# Antibody mutations against a CbtA family toxin

The target is a TA system toxin of the CbtA family from Enterobacteriaceae, possibly a single domain of it: MTEEQHHWQTVAGVLLSRHYGLTLNDTDLCEEVCVITMQEAGLRPYEAINDLAEKFDLERIDVNDYQQLSPPISLAHELRVLRELASH

The starting antibody Fv, numbered sequentially along each chain, is: VH: EVQLVQSGPEVKKPGASIKVSCRASGYNFLYYLITWVRQAPGQGLEWMGWILPSSGVANSAQKFQGRVTMTTDTSTSTAYMEVRSLRSDDTAVYYCARASVRPGDFFNFDYWGQGTLVTVSS VL: DIVMTQSPLSLPVTLGQPASISCRSSRGHGRLRGSPTPNWFQQRPGQSPRRLIHNVSKRSSGVPDRFSGSGSRTDFTLKISRVEAEDVGVYYCMQSSPLLVTFGQGTKVEIK

Predicted complex (target, then binder):
Amino acid sequence: MTEEQHHWQTVAGVLLSRHYGLTLNDTDLCEEVCVITMQEAGLRPYEAINDLAEKFDLERIDVNDYQQLSPPISLAHELRVLRELASH
Amino acid sequence: EVQLVQSGPEVKKPGASIKVSCRASGYNFLYYLITWVRQAPGQGLEWMGWILPSSGVANSAQKFQGRVTMTTDTSTSTAYMEVRSLRSDDTAVYYCARASVRPGDFFNFDYWGQGTLVTVSS
Amino acid sequence: DIVMTQSPLSLPVTLGQPASISCRSSRGHGRLRGSPTPNWFQQRPGQSPRRLIHNVSKRSSGVPDRFSGSGSRTDFTLKISRVEAEDVGVYYCMQSSPLLVTFGQGTKVEIK
Repeated sequence: MTEEQHHWQTVAGVLLSRHYGLTLNDTDLCEEVCVITMQEAGLRPYEAINDLAEKFDLERIDVNDYQQLSPPISLAHELRVLRELASH
Repeated sequence: EVQLVQSGPEVKKPGASIKVSCRASGYNFLYYLITWVRQAPGQGLEWMGWILPSSGVANSAQKFQGRVTMTTDTSTSTAYMEVRSLRSDDTAVYYCARASVRPGDFFNFDYWGQGTLVTVSS
Repeated sequence: DIVMTQSPLSLPVTLGQPASISCRSSRGHGRLRGSPTPNWFQQRPGQSPRRLIHNVSKRSSGVPDRFSGSGSRTDFTLKISRVEAEDVGVYYCMQSSPLLVTFGQGTKVEIK
């Protein structure tokens, strides 16, 4: 994997952990070939996580009970992770 | 409309090789996998492998590693699958199929080519 | 490697009656990556396969609502609520991962 693909995978891992309490190893995103195919097809990490959440009916862990929904994550959630990773 | 059009039927002798083509249209060829599946007469479906046209990254089933080469020509939106050292038990209909890279629909074959009959006989 | 086992392998049916096809995976006790989410394909005589159901229960575009999929863990089912003449053919379940795609043996559906 390229440095960009490793970074893509790292961002996906943070989103999984933060919003769903899961690890890369719980999903196919731990596989290099998955990361390569998704990144090169132009899929963003947050989009891949939303696809997994829909496929497996995952519940967000970072929303309060009053919402009673498990809303998809957004580009804004991903950009926050990107800013955090860019600061040492 | 999404279409996958394959090359015509072929007859080969044992030991020869075959290269089947699959021309794609109606979608962005770079962003979907092309998958190869074969079906021997009266038998079930057998996965052979896939290729991502944008990078040329490919993976083959263990049974075919060393004998099968998958390639693409992105300028013609065409995928190719070559089987070397053909045997009589390689007689089958060979299909190409499109597959998504998205995790929610990953490796799910939504459109199939018409099939290419390859007959291997001495 | 995961194995997908279909039953029955041959299914004679009466027009207008329900039909049910079983698919069992050899594994299904892992976390998300270890949990099968099989797909179902129909192959009519002399035709290419066609996707019916993906991700256990999601009907593909253009597939009549008489087809439904269900199941969890290792046991999955394709149901046809009322069999029509055009439903004749072979049905395959399939599980995929980035490294391995595995088809069931197929179930041949014929009108009695």

All structures and binding effects here are predictions from modelled interfaces, not measurements.

## Heavy-chain S55G

What happens when S55 in CDR-H2 becomes glycine? Predicted affinity is higher than for the starting design. The serine hydrogen-bonds to target E40, which glycine only grazes, but neighboring heavy-chain S54 now bonds to the E40 backbone. Glycine's flexibility may let the loop settle against this helix. The mutant becomes the parent sequence.

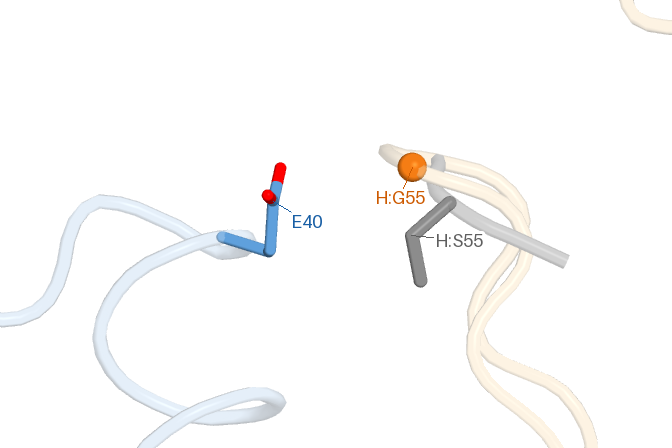
Heavy-chain S55G beside target E40, with the old side chain gray, the new one orange and target residues blue. These views use one predicted model apiece and draw its polar contacts as dashes; a bond that most other predictions lack is treated as absent in the text.

## Light-chain G30D

How does aspartate fare at position 30 in CDR-L1? Predicted binding is essentially unchanged. Neither residue makes lasting contact with the target, so the added charge probably has little to act on. The parent sequence stays as it is.

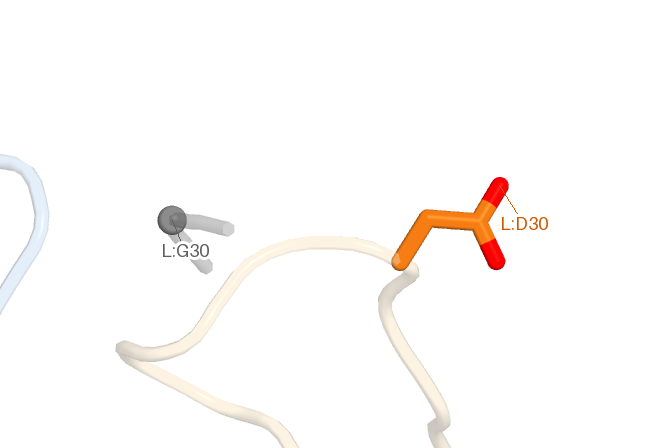
Light-chain G30D, with the old binder overlaid on the new pose and no target residue near enough to draw.

## Light-chain R33N

What does asparagine do in place of R33 in CDR-L1? Predicted binding is much weaker. Arginine forms a salt bridge with target E31 and a backbone hydrogen bond with D26, and lies against T27, D28 and C30. Asparagine loses all of this and merely brushes target F56. It is probably too short, as well as uncharged, to serve this acidic stretch.

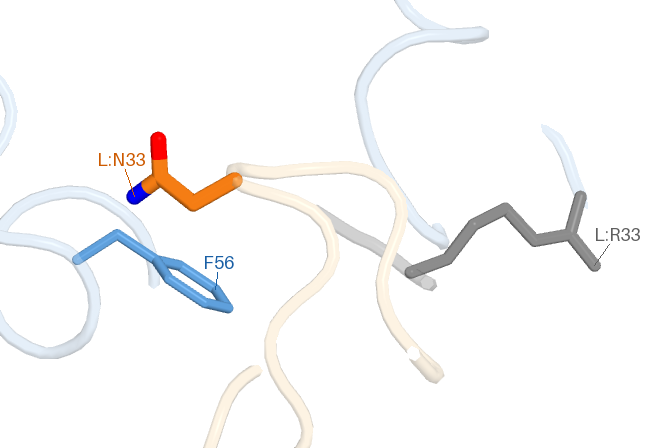
Light-chain R33N near target F56, with the old binder overlaid on the new pose.

## Heavy-chain P103F/light-chain L99F

What comes of placing phenylalanine in both CDR-H3 and CDR-L3? The pair is favored by the calculation. Heavy-chain F103 keeps the proline's contacts with target M38, D51 and L52, gives up A48, and reaches L29 and C34. Light-chain F99 extends the leucine's contact with target V33 to C34 and T37.

The rings plausibly cover these largely nonpolar helical surfaces more fully, though neither mutation can be credited alone. Both enter the parent sequence.

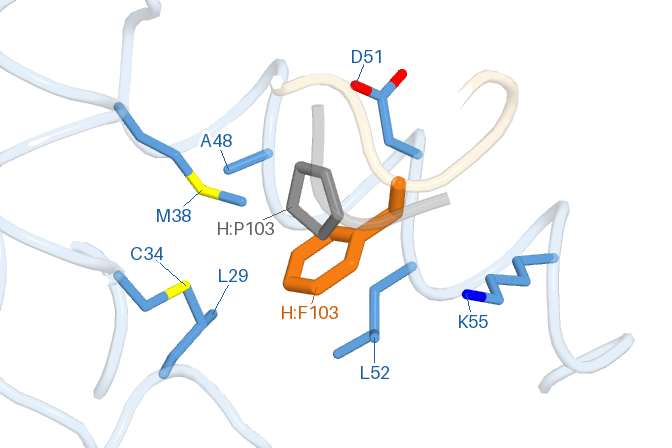
Heavy-chain P103F among target L29, C34, M38, A48, D51, L52 and K55.

## Light-chain S97G

What follows from changing S97 in CDR-L3 to glycine? Predicted affinity is lower. The serine's hydrogen bond to target D28 disappears, as does the backbone bond from light-chain G34 to the same residue. New packing around D28 apparently cannot replace polar partners for its carboxylate, and serine stays.

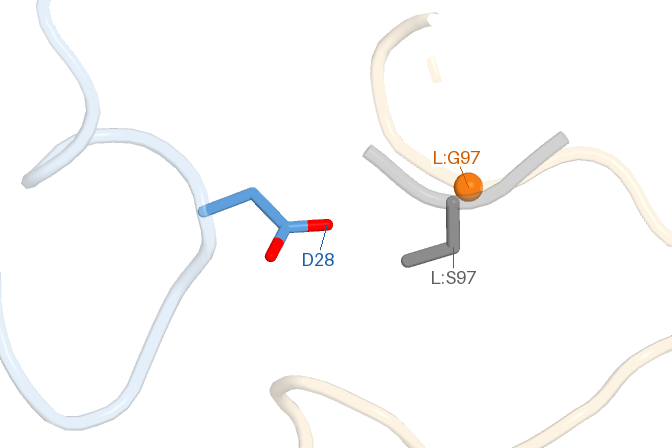
Light-chain S97G beside target D28.

## Heavy-chain W50N/light-chain R33L

How do asparagine in CDR-H2 and leucine in CDR-L1 fare together? The combination is computed to be unfavorable. Heavy-chain W50 rests on target V33 and T37, whereas asparagine makes no lasting contact. Light-chain L33 lies against target T27, F56 and L58 and bonds to the D26 backbone, but lacks arginine's salt bridge to E31 and hydrogen bond to N25. Either loss could contribute, and neither mutation is kept.

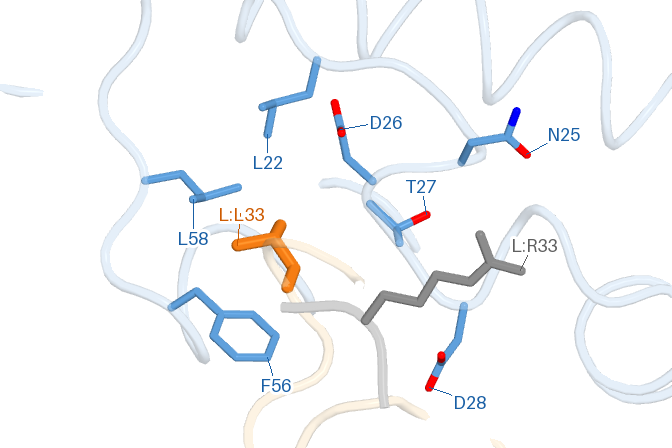
Light-chain R33L among target L22, N25, D26, T27, D28, F56 and L58.

## Heavy-chain W50V

And valine at heavy-chain position 50, on its own? It is strongly disfavored by the calculation. Like asparagine, valine loses the packing on target V33 and T37, which suggests that tryptophan's reach matters and a small nonpolar group is not enough. The contacts do not explain why this round fares worse than the preceding double mutation.

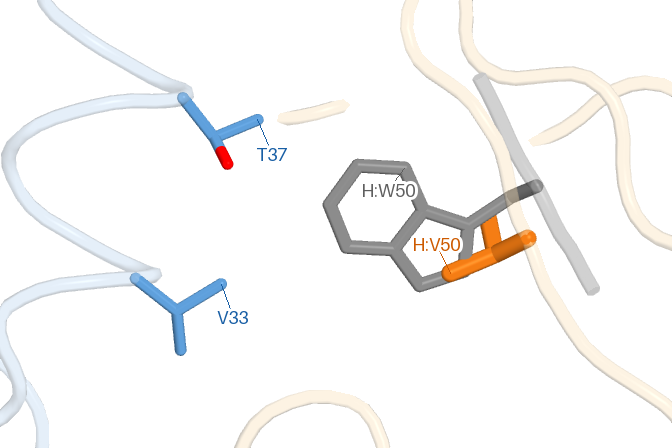
Heavy-chain W50V opposite target V33 and T37.

## Heavy-chain S54K

What is the effect of lysine at position 54 in CDR-H2? Predicted binding is weaker. Lysine keeps the serine's hydrogen bond to the target E40 backbone and adds a salt bridge with E40, so the local contacts do not explain the result. Immobilizing and desolvating a long, charged side chain may cost more than it returns.

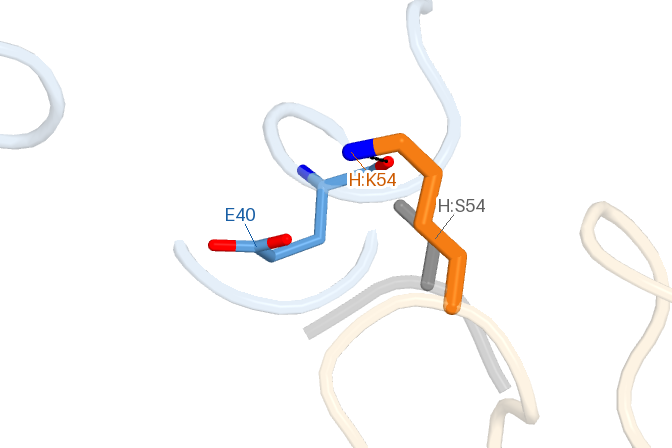
Heavy-chain S54K beside target E40.

## Light-chain N55H

How does histidine compare with N55 in CDR-L2? Predicted affinity is far lower. Both residues pack against target K55, but other contacts shift. Light-chain G34 and S97 lose their hydrogen bonds to target D28, and light-chain T37 leaves target F56. The bulkier ring may displace the light chain, a cost that a new salt bridge from light-chain K58 to target E54 does not appear to offset.

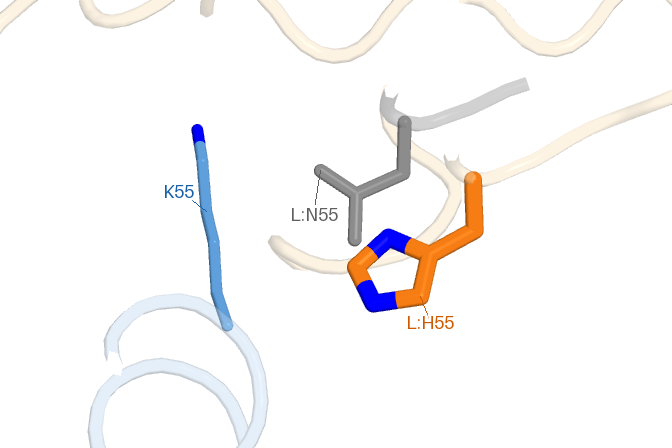
Light-chain N55H beside target K55.

## Light-chain R31Q

What happens with glutamine at position 31 in CDR-L1? The mutation is computed to be unfavorable. In the parent sequence, arginine hydrogen-bonds to the backbone of target F56. Glutamine has no lasting contact, and light-chain T37 also slips off F56. Arginine's length and positive charge may help hold the loop near this acidic target.

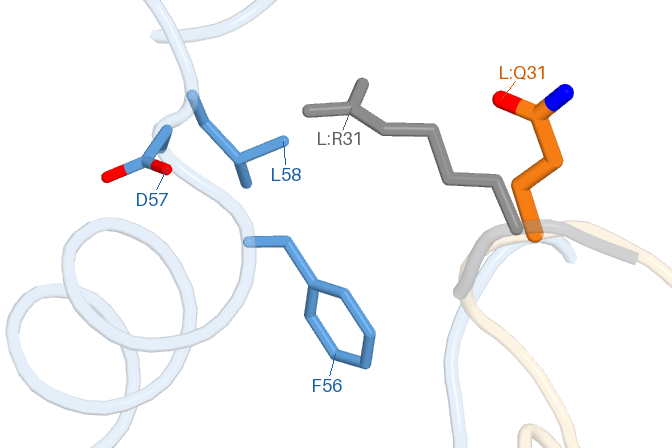
Light-chain R31Q near target F56, D57 and L58.

## Heavy-chain R102G

What does glycine do in place of R102 in CDR-H3? The calculation disfavors it. Arginine packs against target L43 and forms a salt bridge with D51, whereas glycine scarcely reaches either. Heavy-chain Y31, W50 and L52 also lose some packing. A long, charged side chain seems suited to this site, where a nonpolar residue sits near an acid.

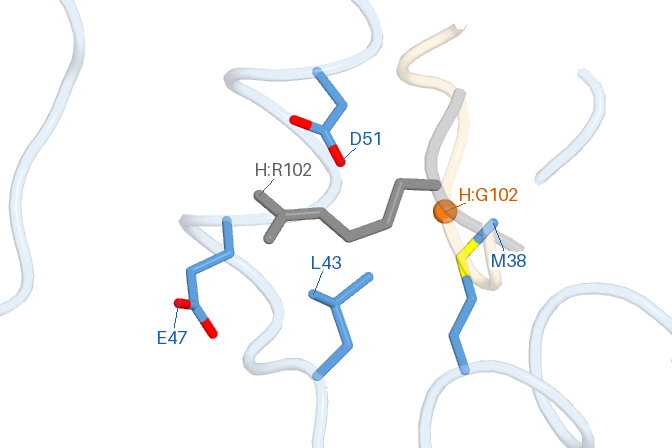
Heavy-chain R102G near target M38, L43, E47 and D51.

## Heavy-chain G104A

What about alanine for G104 in the same loop? Predicted binding is stronger. Glycine hardly meets target D51, while alanine packs against it, and neighboring heavy-chain F103 gains contact with target D28. The methyl group may fill a small gap and steady the loop. G104A joins the parent sequence.

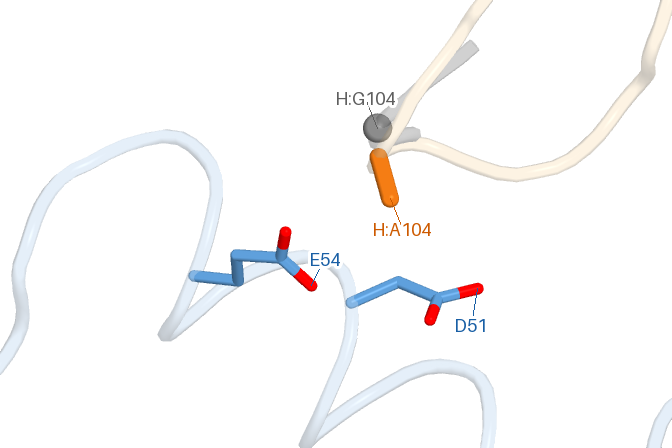
Heavy-chain G104A near target D51 and E54.

## Heavy-chain S54K/light-chain G34R

How does the CDR-H2 lysine fare alongside arginine in CDR-L1? Predicted affinity is lower for the pair. Light-chain R34 trades glycine's backbone bond to target D28 for salt bridges with D28 and E31 and packing on D26 and T27. Heavy-chain K54 keeps the bond to the target E40 backbone, this time without a salt bridge.

Elsewhere, heavy-chain L52 and A104 and light-chain L32 lose packing, which may outweigh the new charge pairs. Since S54K is already disfavored alone, the effect of G34R remains uncertain. Neither is kept.

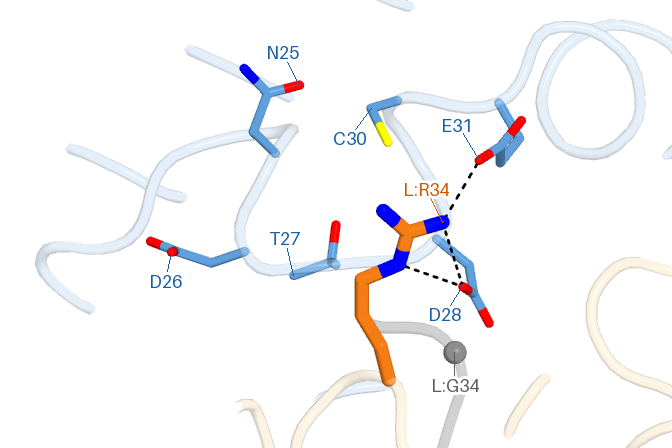
Light-chain G34R among target N25, D26, T27, D28, C30 and E31.

## Light-chain G34Y

And tyrosine alone at light-chain position 34? It is disfavored by the calculation. Tyrosine finds no lasting partner, and the hydrogen bonds to target D28 from both this backbone and light-chain S97 are lost. As with arginine, a large side chain may disturb a loop shape that glycine permits.

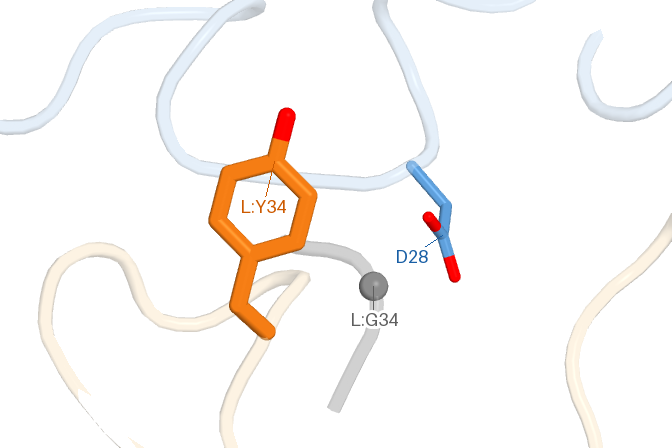
Light-chain G34Y near target D28.

## Light-chain N55G

What results from glycine at position 55 in CDR-L2? Predicted binding is weaker. The asparagine's packing on target K55 vanishes, and light-chain T37 loses contact with target F56. Taken with the larger penalty for histidine, this suggests that asparagine's intermediate size fits the space.

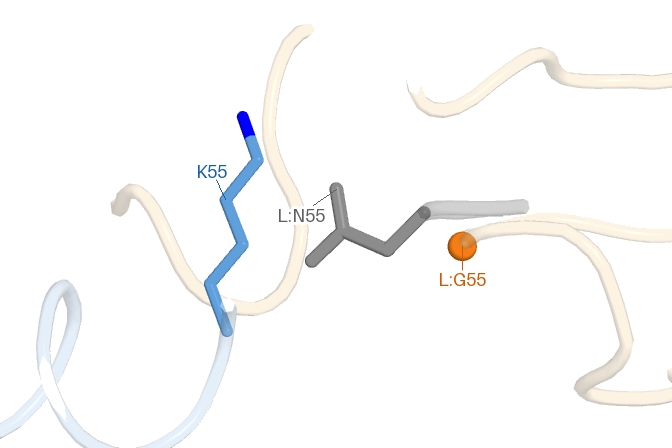
Light-chain N55G near target K55.

## Light-chain R33F

How does phenylalanine fare at position 33 in CDR-L1? Predicted affinity is lower. The backbone bond to target D26 survives, but the E31 salt bridge and the N25 hydrogen bond do not. The ring lies on target L22, F56 and L58, while light-chain L32 loses F56 and L58. As with leucine, the new packing seems largely to take over a neighbor's role while leaving arginine's unfilled.

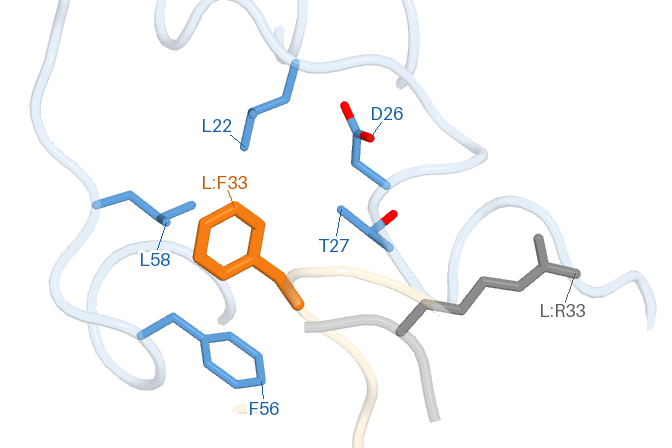
Light-chain R33F among target L22, D26, T27, F56 and L58, with the old binder overlaid on the new pose.

## Heavy-chain S55G/P103F/G104A and light-chain L99F

The best design overall carries these mutations. Its interface is modelled with confidence, and its predicted binding is much stronger than that of the starting design.

Its sequence is: VH: EVQLVQSGPEVKKPGASIKVSCRASGYNFLYYLITWVRQAPGQGLEWMGWILPSGGVANSAQKFQGRVTMTTDTSTSTAYMEVRSLRSDDTAVYYCARASVRFADFFNFDYWGQGTLVTVSS VL: DIVMTQSPLSLPVTLGQPASISCRSSRGHGRLRGSPTPNWFQQRPGQSPRRLIHNVSKRSSGVPDRFSGSGSRTDFTLKISRVEAEDVGVYYCMQSSPFLVTFGQGTKVEIK

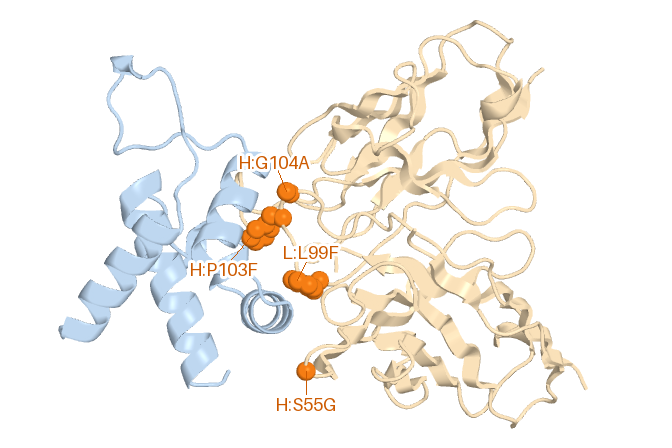
The final complex, with the target pale blue, the binder pale orange and side chains that differ from the start as orange spheres.

## What this target wants from a binder

The predictions favor large aromatic side chains over the target's helical surface. Heavy-chain W50 covers target V33 and T37, while heavy-chain F103 and light-chain F99, tested only together, span target L29, V33, C34, T37, M38 and L52.

Among the target's acids, they favor arginine at light-chain 33 for E31 and at heavy-chain 102 for D51. Target D28 is best served by the hydrogen bonds from light-chain S97 and G34. Light-chain R31 is also preferred to glutamine.

Smaller residues complete the modelled fit: heavy-chain S54 and G55 near target E40, heavy-chain A104 against target D51, and light-chain N55 against target K55.

The calculations argue against shrinking heavy-chain W50, stripping the charge from those arginines, replacing light-chain N55 with histidine or glycine, or putting tyrosine at light-chain 34. An extra salt bridge is not enough reason for a mutation, since designs that gain one can still have lower predicted affinity.